Substitutions in a minibinder designed against PilZ

The starting design is a helical minibinder of 93 residues, modelled against the pilus biosynthesis protein PilZ from Pseudoalteromonadaceae. It sits across the target's strands and neighboring loops, making contact mainly through helix 1, the loop after it and helix 5. The structures and the effects on binding all come from prediction, and are presumably reasonable estimates rather than measurements.

Target sequence: MQELLVDIEDQDELYRSYMPFLKSGGIFIKTNTRFDMGAAVSLRIMLPDALEEEEATGKVVWITPQGAQNSNPPGIGVSFDTEFELLNDKIVKLLGTALNHDKPTYTM

Starting binder sequence: SMSYEEIKELMEKLLIDFFKENFKDEKLVERLSKNIMRQIDEYFDEGMDSLEEFLDSIQEFINDDDSEDNPSLKAVLIFLQEELEEMEEEEEQ

Here is the predicted structure of the unmutated complex.
């Protein structure tokens, strides 16, 4: 299982990375590393203003190739495994009303 | 045994099942799956008339150096190849 280190500097980056349309939530990770669809990954996530990393596991459900027409960076979307509801809830709380906006993200 | 049209329907079902496991919205699942199927149609020959022939064609695409120019489609085809091979084994008695 490949481990990914994810540093999310601020709420704007968190908003752009977050994938609310996934059942358990998930995040988009900018990377040029190749992954297979459905691959299991381990995550170490530094949320904005956090003192400690969050640990999670998930699977790849989204791939943005290099050179995407809409200027989205290359990377992967990782769906959190179901046991990480607390992490997902924390992200939702950090984003608050920003989730109601139609601003572009790295995915949708 | 299976026509190309039947193989496409099976692949789309496999994609829908995969995305439904992780995505909330069925309309989004359908849109993602159809978009992937459109890309597959651009690379593969409508004249194929067996699953074995199609699986060989997927393997040739995956092994071709040019497939590295489309890594997202390559990743999806690897997933579909594995699923199709598993389904074929389960149907054999």
């Amino acid at each position: 299982m490949q481990e990914l280190l994810v540093d999310i500097e601020d709420q704007d980056e968190l908003y752009r990375s977050y994938m609310p349309f996934l059942k358990s939530g998930g995040i988009f990770i900018k990377t040029n590393t190749r992954f297979d669809m459905g691959a299991a990954v381990s995550l170490r996530i530094m949320l904005p203003d956090a003192l400690e990393e969050e640990e999670a596991t998930g699977k790849v459900v989204w791939i943005t190739p290099q050179g995407a027409q809409n200027s989205n960076p290359p990377g992967i979307g990782v769906s959190f495994d179901t046991e990480f509801e607390l992490l997902n809830d924390k992200i939702v709380k950090l984003l608050g009303t920003a989730l109601n906006h139609d601003k572009p993200t790295y995915t949708m | 045994s299976m026509s190309y049209e039947e193989i496409k329907e099976l692949m789309e079902k496999l994609l829908i099942d995969f995305f439904k496991e992780n995505f909330k919205d069925e309309k989004l699942v359908e849109r993602l799956s159809k978009n992937i199927m459109r890309q597959i149609d651009e690379y593969f020959d409508e004249g194929m008339d067996s699953l074995e022939e199609f699986l060989d064609s997927i393997q040739e695409f995956i092994n071709d150096d040019d497939s590295e120019d489309n890594p997202s489609l390559k990743a999806v085809l690897i997933f579909l190849q594995e699923e199709l091979e598993e389904m074929e084994e389960e149907e054999e008695q």

In helix 1, binder F18 rests on target M37, G38 and V61, and binder E21 forms a salt bridge with target K59. Binder N22 pairs its backbone with target K23, lies against target V61 and S79, and hydrogen-bonds to that serine. In the loop, binder F23 meets target F21, L22, V61 and W62, while binder K24 runs along target residues 20 to 23. Further along the binder, L28 touches target F21 and M108, E68 forms a salt bridge with target R34, and A75 lies against target D36. Each round makes substitutions in the binder and compares the result with the incumbent, the best design so far.

Round 1 makes K24E, and predicted binding is reduced. The lysine in the binder's loop lies along target F21, L22 and K23 and hydrogen-bonds to the backbone of target P20. Glutamate retains only the backbone pairing with F21 and the contact with K23. Its shorter, charged side chain probably covers this largely nonpolar stretch less well.

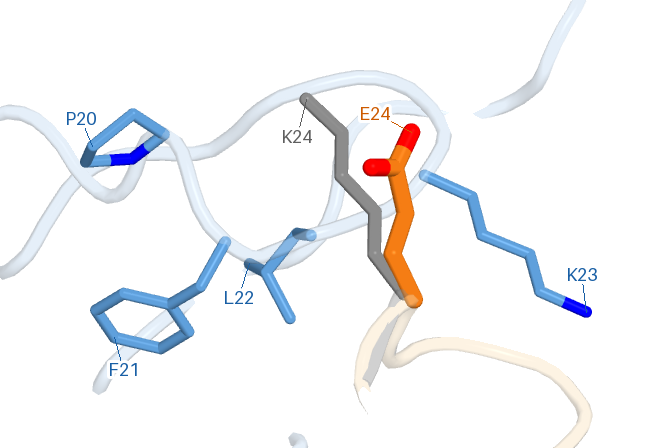
K24E beside target P20, F21, L22 and K23, with the old side chain gray, the new one orange and the target's residues blue. These views use one predicted model apiece and draw its polar contacts as dashes; only those that persist from model to model count as bonds in the text.

In round 2, S72N+A75S+F79A is strongly disfavored by the calculation, which yields no reliable bound arrangement. All three positions lie in helix 5, where S72 grazes target I63 and P65, A75 meets target D36, and F79 grazes target M37. Removing the large ring could weaken the binder's own packing, but the substitutions cannot be judged separately.

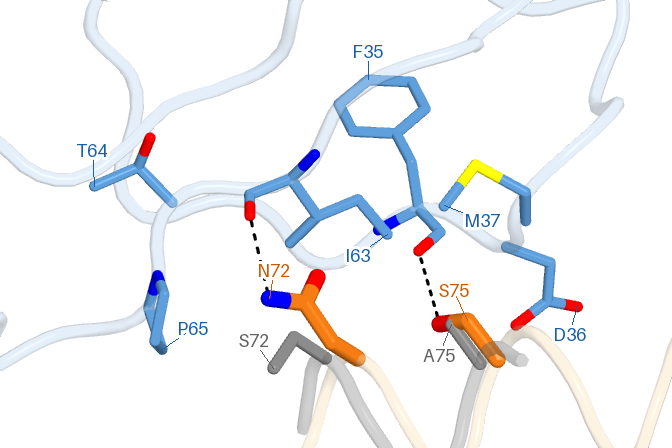
A75S and S72N with target F35, D36, M37, I63, T64 and P65.

With F19A+E21I in round 3, the modelled interaction gets much weaker and the binder's placement becomes uncertain. Isoleucine cannot reproduce the salt bridge from binder E21 to target K59. Binder F19 only brushes target V61, so any cost of removing its ring may lie in the support it gives helix 1. Either substitution could be responsible.

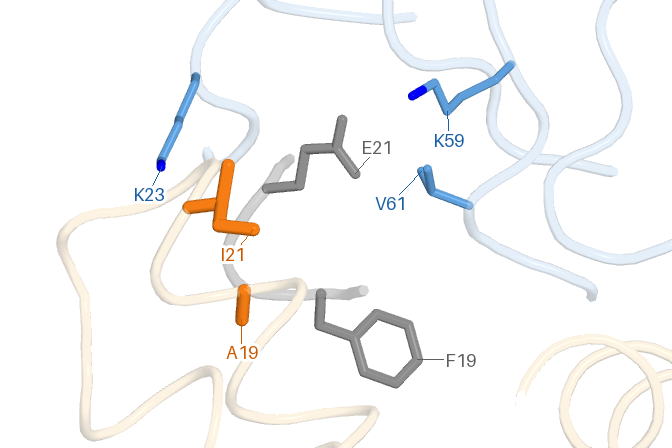
E21I and F19A laid onto the earlier design's pose, with target K23, K59 and V61.

Round 4 combines F18L+A75K, and predicted binding falls sharply, with no dependable model of the complex. Leucine offers less surface than F18 to target M37, G38 and V61. Lysine might seem a good partner for target D36, but it puts a long side chain where a small alanine lies against the target. Both are plausible liabilities.

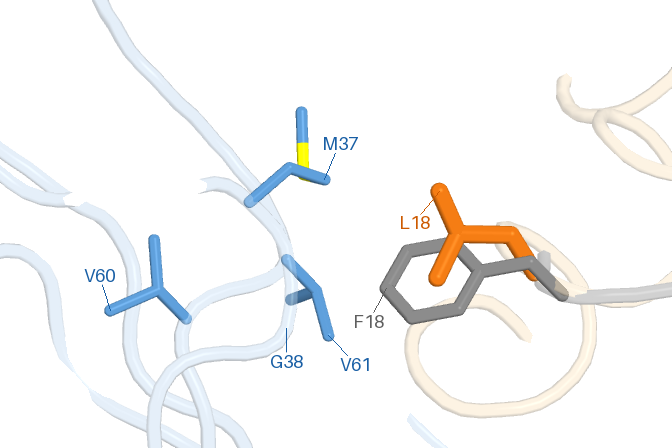
F18L laid onto the earlier design's pose, with target M37, G38, V60 and V61.

E21L+L32V+E68Q, in round 5, is heavily disfavored by the calculation, and the binder finds no convincing position. The variant gives up the acidic partners of target K59 and R34. It also places a β-branched residue, generally less suited to helices, at a helix 2 site that skims target W62. Their separate costs are unknown.

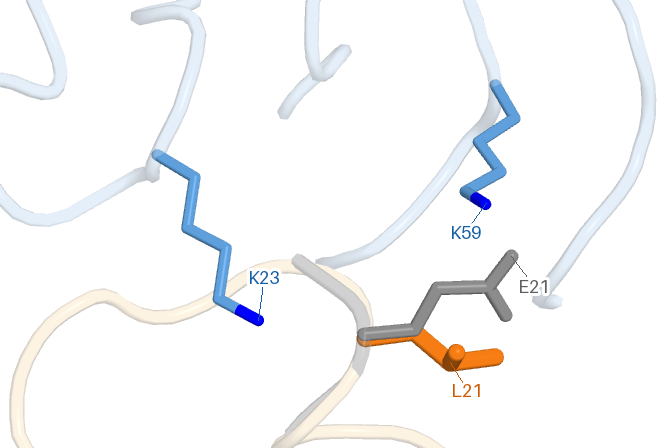
E21L with target K23 and K59.

Round 6 introduces F23L+K74Q, which greatly reduces predicted binding and leaves the bound geometry unresolved. Binder F23 spans the hydrophobic surface of target F21, L22, V61 and W62, which leucine would cover less fully. K74Q should, if anything, relieve repulsion from target R34. The lost ring is therefore the likelier cause, although it is not tested alone.

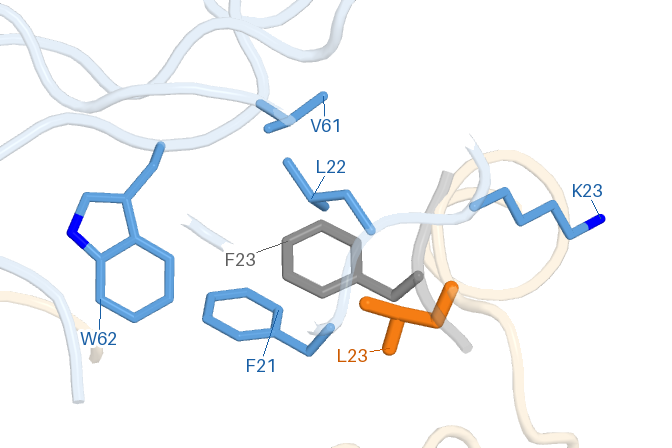
F23L with target F21, L22, K23, V61 and W62.

For L32M in round 7, predicted binding is essentially unchanged. Methionine, like leucine, makes only glancing contact with target W62. This peripheral site in helix 2 apparently accepts either aliphatic side chain, and the starting design remains the incumbent.

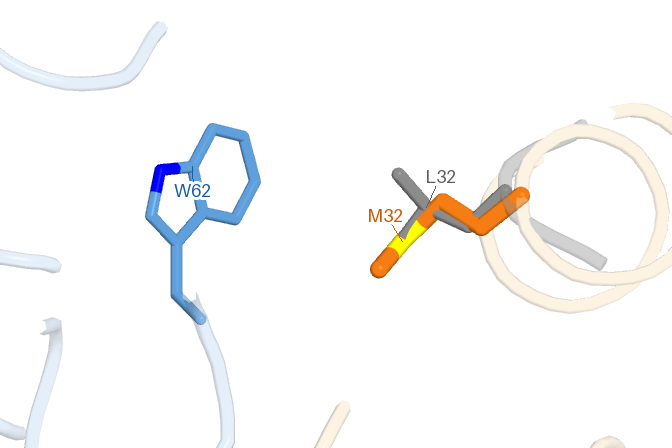
L32M beside target W62.

In round 8, E21Q leaves the modelled interaction about as strong as before. A hydrogen bond to target K59 replaces the salt bridge, so the charge at binder position 21 appears dispensable. Its loss alone is thus unlikely to explain rounds 3 and 5.

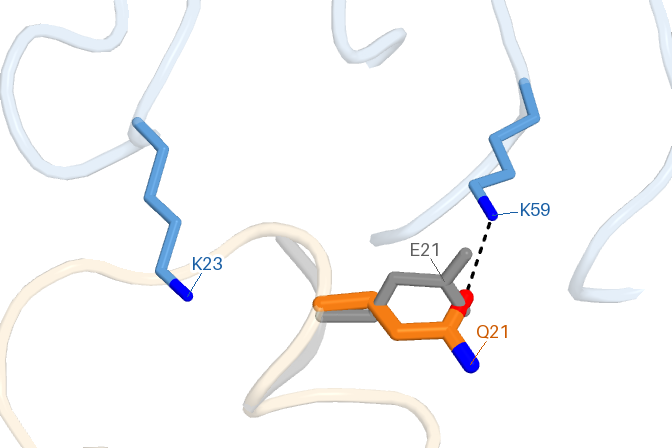
E21Q with target K23 and K59.

Round 9 tests E21Y+N22W, which the calculation neither favors nor disfavors. Binder Y21 loses the salt bridge to target K59, while its backbone hydrogen-bonds to target K23. Binder W22 preserves the backbone pairing and extends its packing to K59, but lacks the hydrogen bond to target S79. Binder F19 also comes against target M37. Added packing may offset the lost polar contacts.

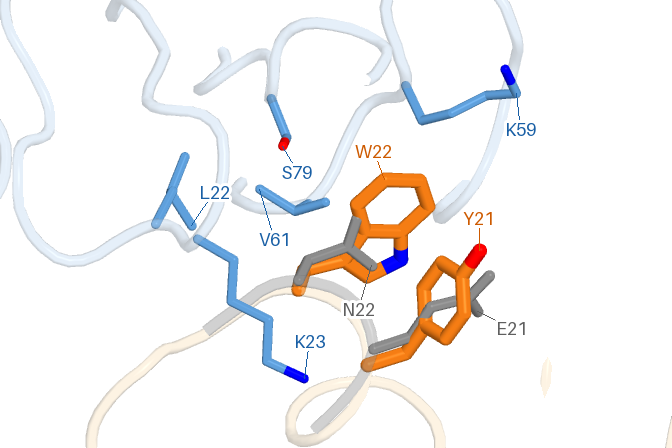
N22W and E21Y with target L22, K23, K59, V61 and S79.

Round 10 makes E82K, and predicted binding is improved. Neither residue holds a persistent contact with the target from this helix 5 position, so the contacts do not explain the gain. A longer-range electrostatic effect is possible in such an acidic binder. The variant becomes the incumbent.

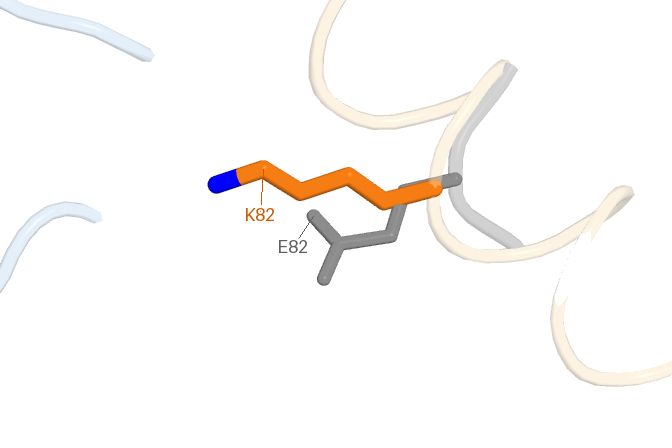
E82K, with no target residue close enough to be drawn.

With L32F in round 11, the modelled interaction gets weaker. The ring packs against target W62, which leucine only skims, but binder N22 loses its packing against target S79. Since methionine is tolerated here, the bulkier, more rigid phenylalanine may be shifting the binder, gaining one contact at the expense of another.

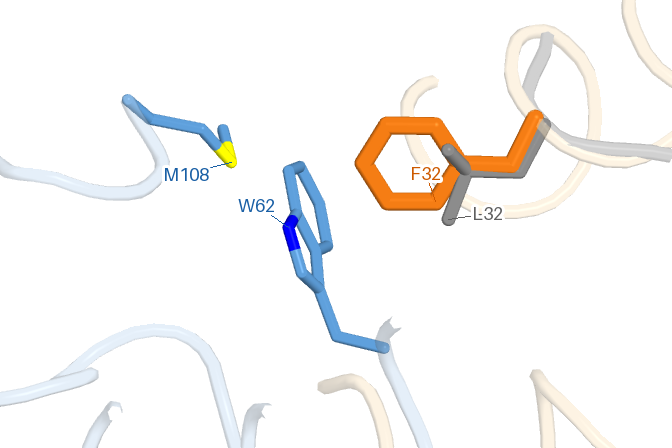
L32F with target W62 and M108.

E26D+V76N, in round 12, is favored by the calculation. Position 26 in helix 2 has no lasting target contact before or after, and position 76 in helix 5 still only grazes target M37. Elsewhere, binder F79 settles against M37, while binder N22 loses both its packing and its hydrogen bond with target S79. The benefit may come from a small repositioning, though it cannot be assigned to either substitution. Both join E82K in the incumbent.

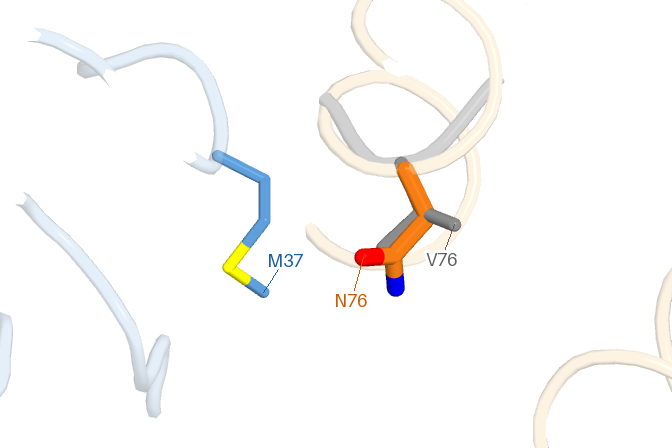
V76N beside target M37.

In round 13, K20H makes no appreciable difference to predicted binding. This helix 1 residue hydrogen-bonds to target K23 through its backbone, which histidine does just as lysine does. That probably explains why the exchange matters so little.

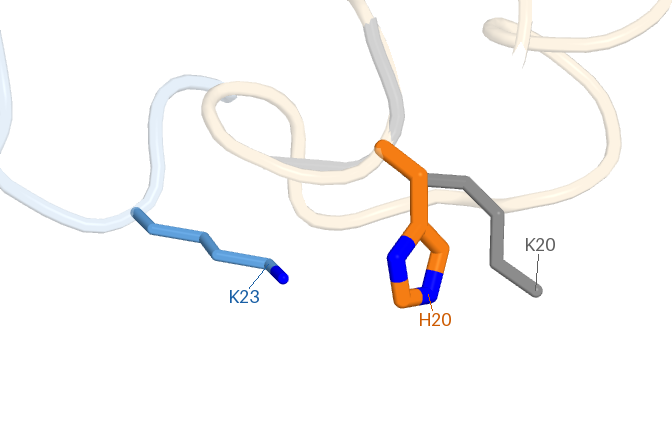
K20H beside target K23.

Round 14 makes K24F, and the modelled interaction holds roughly steady. Phenylalanine loses the hydrogen bond to target P20 but keeps the backbone pairing with target F21 and the packing along target F21, L22 and K23. Binder F19 also gains contact with target M37. Set beside K24E, this suggests that covering the target's loop matters more than a positive charge. The incumbent keeps K24.

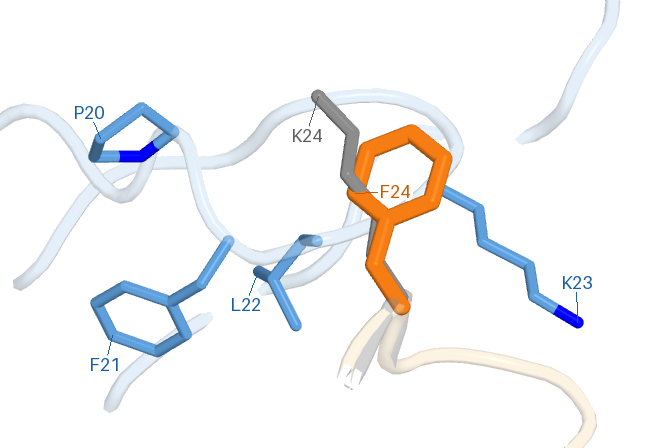
K24F with target P20, F21, L22 and K23.

F18S, in round 15, causes a large drop in predicted binding. Serine holds none of the ring's contacts with target M37, G38 and V61, and binder F79 also leaves M37. Glycine has no side chain, so the surface at G38 probably needs a broad hydrophobic group to cover it. This single substitution isolates the importance of F18, and is consistent with round 4.

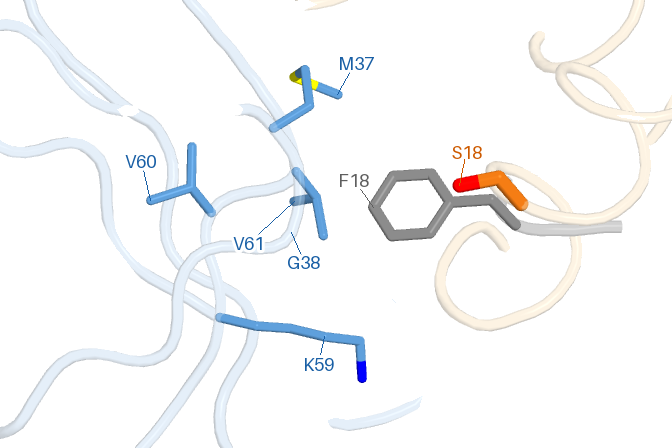
F18S with target M37, G38, K59, V60 and V61.

With N22H in round 16, the modelled interaction gets stronger. The incumbent's asparagine has only its backbone pairing with target K23 and its packing on target V61. Histidine keeps these, adds packing against target K59 and S79, and restores the hydrogen bond to S79. A compact polar ring seems to suit the site by supplying both a flat surface and a hydrogen-bonding nitrogen. H22 is carried forward.

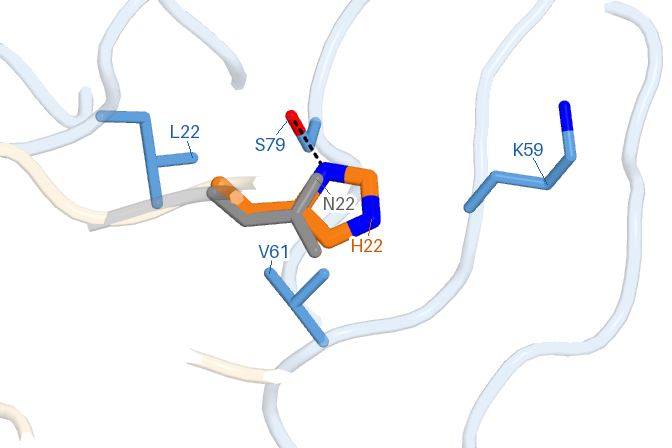
N22H with target L22, K59, V61 and S79.

Round 17 introduces P71D, and predicted binding stays about level. The proline in helix 5 rests on target R34 and P65. Aspartate keeps the contact with R34 and forms a salt bridge to it, but leaves P65, and binder E68 loses its own bridge to R34. The arginine appears simply to change partners, and the substitution is not retained.

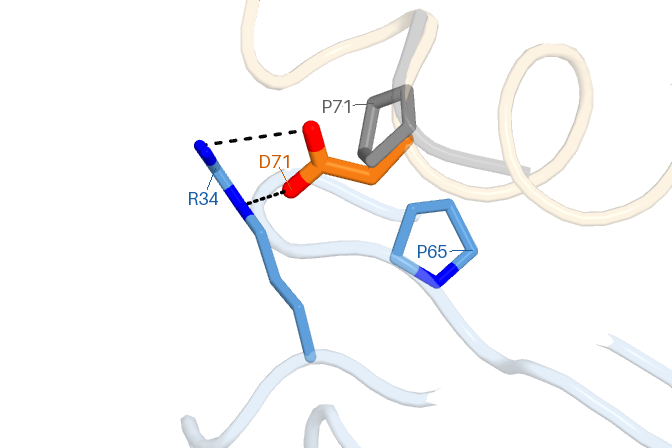
P71D with target R34 and P65.

In round 18, H22W+N76M+I78H is strongly disfavored by the calculation. Binder W22 packs on the same residues as histidine but loses the hydrogen bond to target S79. In helix 5, M76 gains contact with target M37 while F79 loses it, and H78 exchanges isoleucine's packing on target D36 for a hydrogen bond. Tryptophan is tolerated in round 9, in a different background, so the large loss cannot be attributed to it alone.

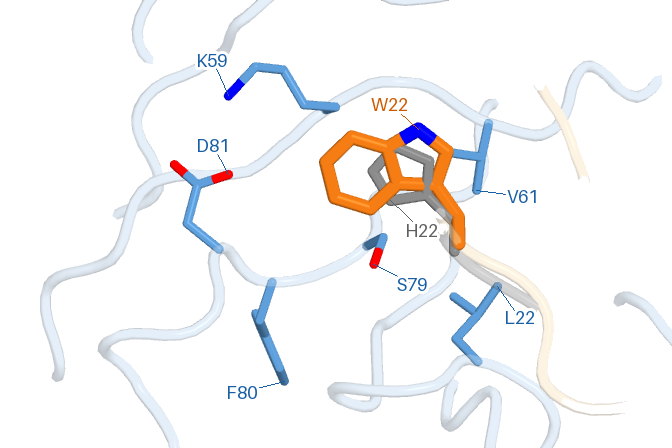
H22W with target L22, K59, V61, S79, F80 and D81.

Round 19 combines R31E+S72L+A75S, and predicted binding is improved. In helix 2, E31 gives up arginine's faint contact with target M108. Binder L72 packs against target I63 and P65, whereas serine only brushes I63. Binder S75 stays against target D36, hydrogen-bonds to target R34 and the backbone of target F35, and pairs its backbone with target M37. Binder F19 gains contact with M37, and binder K74 lies against R34 despite their like charges, while the E68 salt bridge is lost. Closer seating of helix 5 is a plausible explanation, though no substitution is isolated. A75S also occurs in round 2, so its presence alone does not decide the outcome. All three are kept.

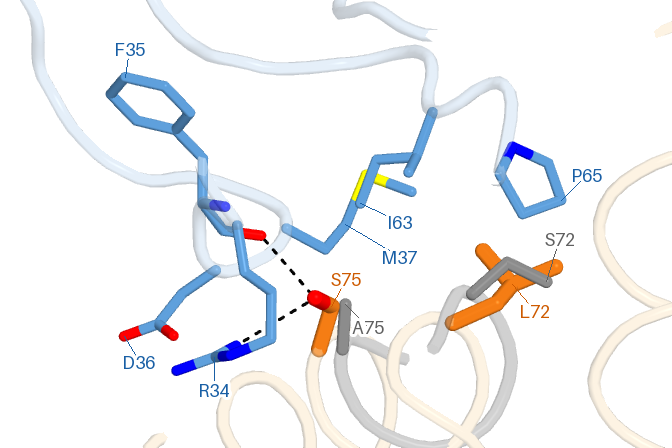
A75S and S72L with target R34, F35, D36, M37, I63 and P65.

The best design overall is the product of round 19, carrying N22H+E26D+R31E+S72L+A75S+V76N+E82K. Its predicted binding is far stronger than that of the starting design, and its interface is modelled with confidence. In this complex, binder K82 forms a salt bridge with target D36, a contact not evident when the lysine is introduced.

Final binder sequence: SMSYEEIKELMEKLLIDFFKEHFKDDKLVEELSKNIMRQIDEYFDEGMDSLEEFLDSIQEFINDDDSEDNPLLKSNLIFLQKELEEMEEEEEQ

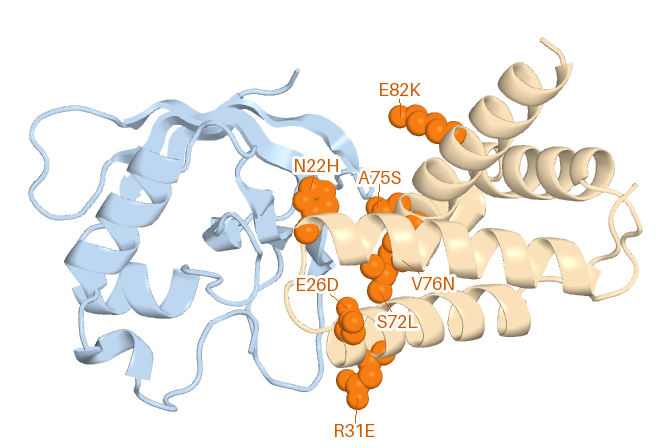
The whole final complex, with the target pale blue, the binder pale orange and the side chains that differ from the start as orange spheres.

Taken together, the predictions favor a binder that covers the target's hydrophobic surface with aromatic rings. The clearest case is binder F18 over target M37, G38 and V61, with less direct evidence for binder F23 over target F21, L22, V61 and W62. Between them, position 22 does best as histidine, which both packs and hydrogen-bonds at target S79. Position 24 suits a long or aromatic side chain able to lie along target F21, L22 and K23. In helix 5, the favored combination has a hydrophobic residue at 72 against target I63 and P65, a small polar one at 75 against the target's 34 to 37 loop, phenylalanine at 79 on target M37, and lysine at 82 near target D36.

The calculations argue against a small polar residue at binder position 18, glutamate at 24 and phenylalanine at 32, and, more tentatively, against trimming the rings at 19, 23 and 79. Salt bridges to target K59 and R34 appear replaceable, and an added contact brings no predicted benefit in the rounds where it merely displaces another.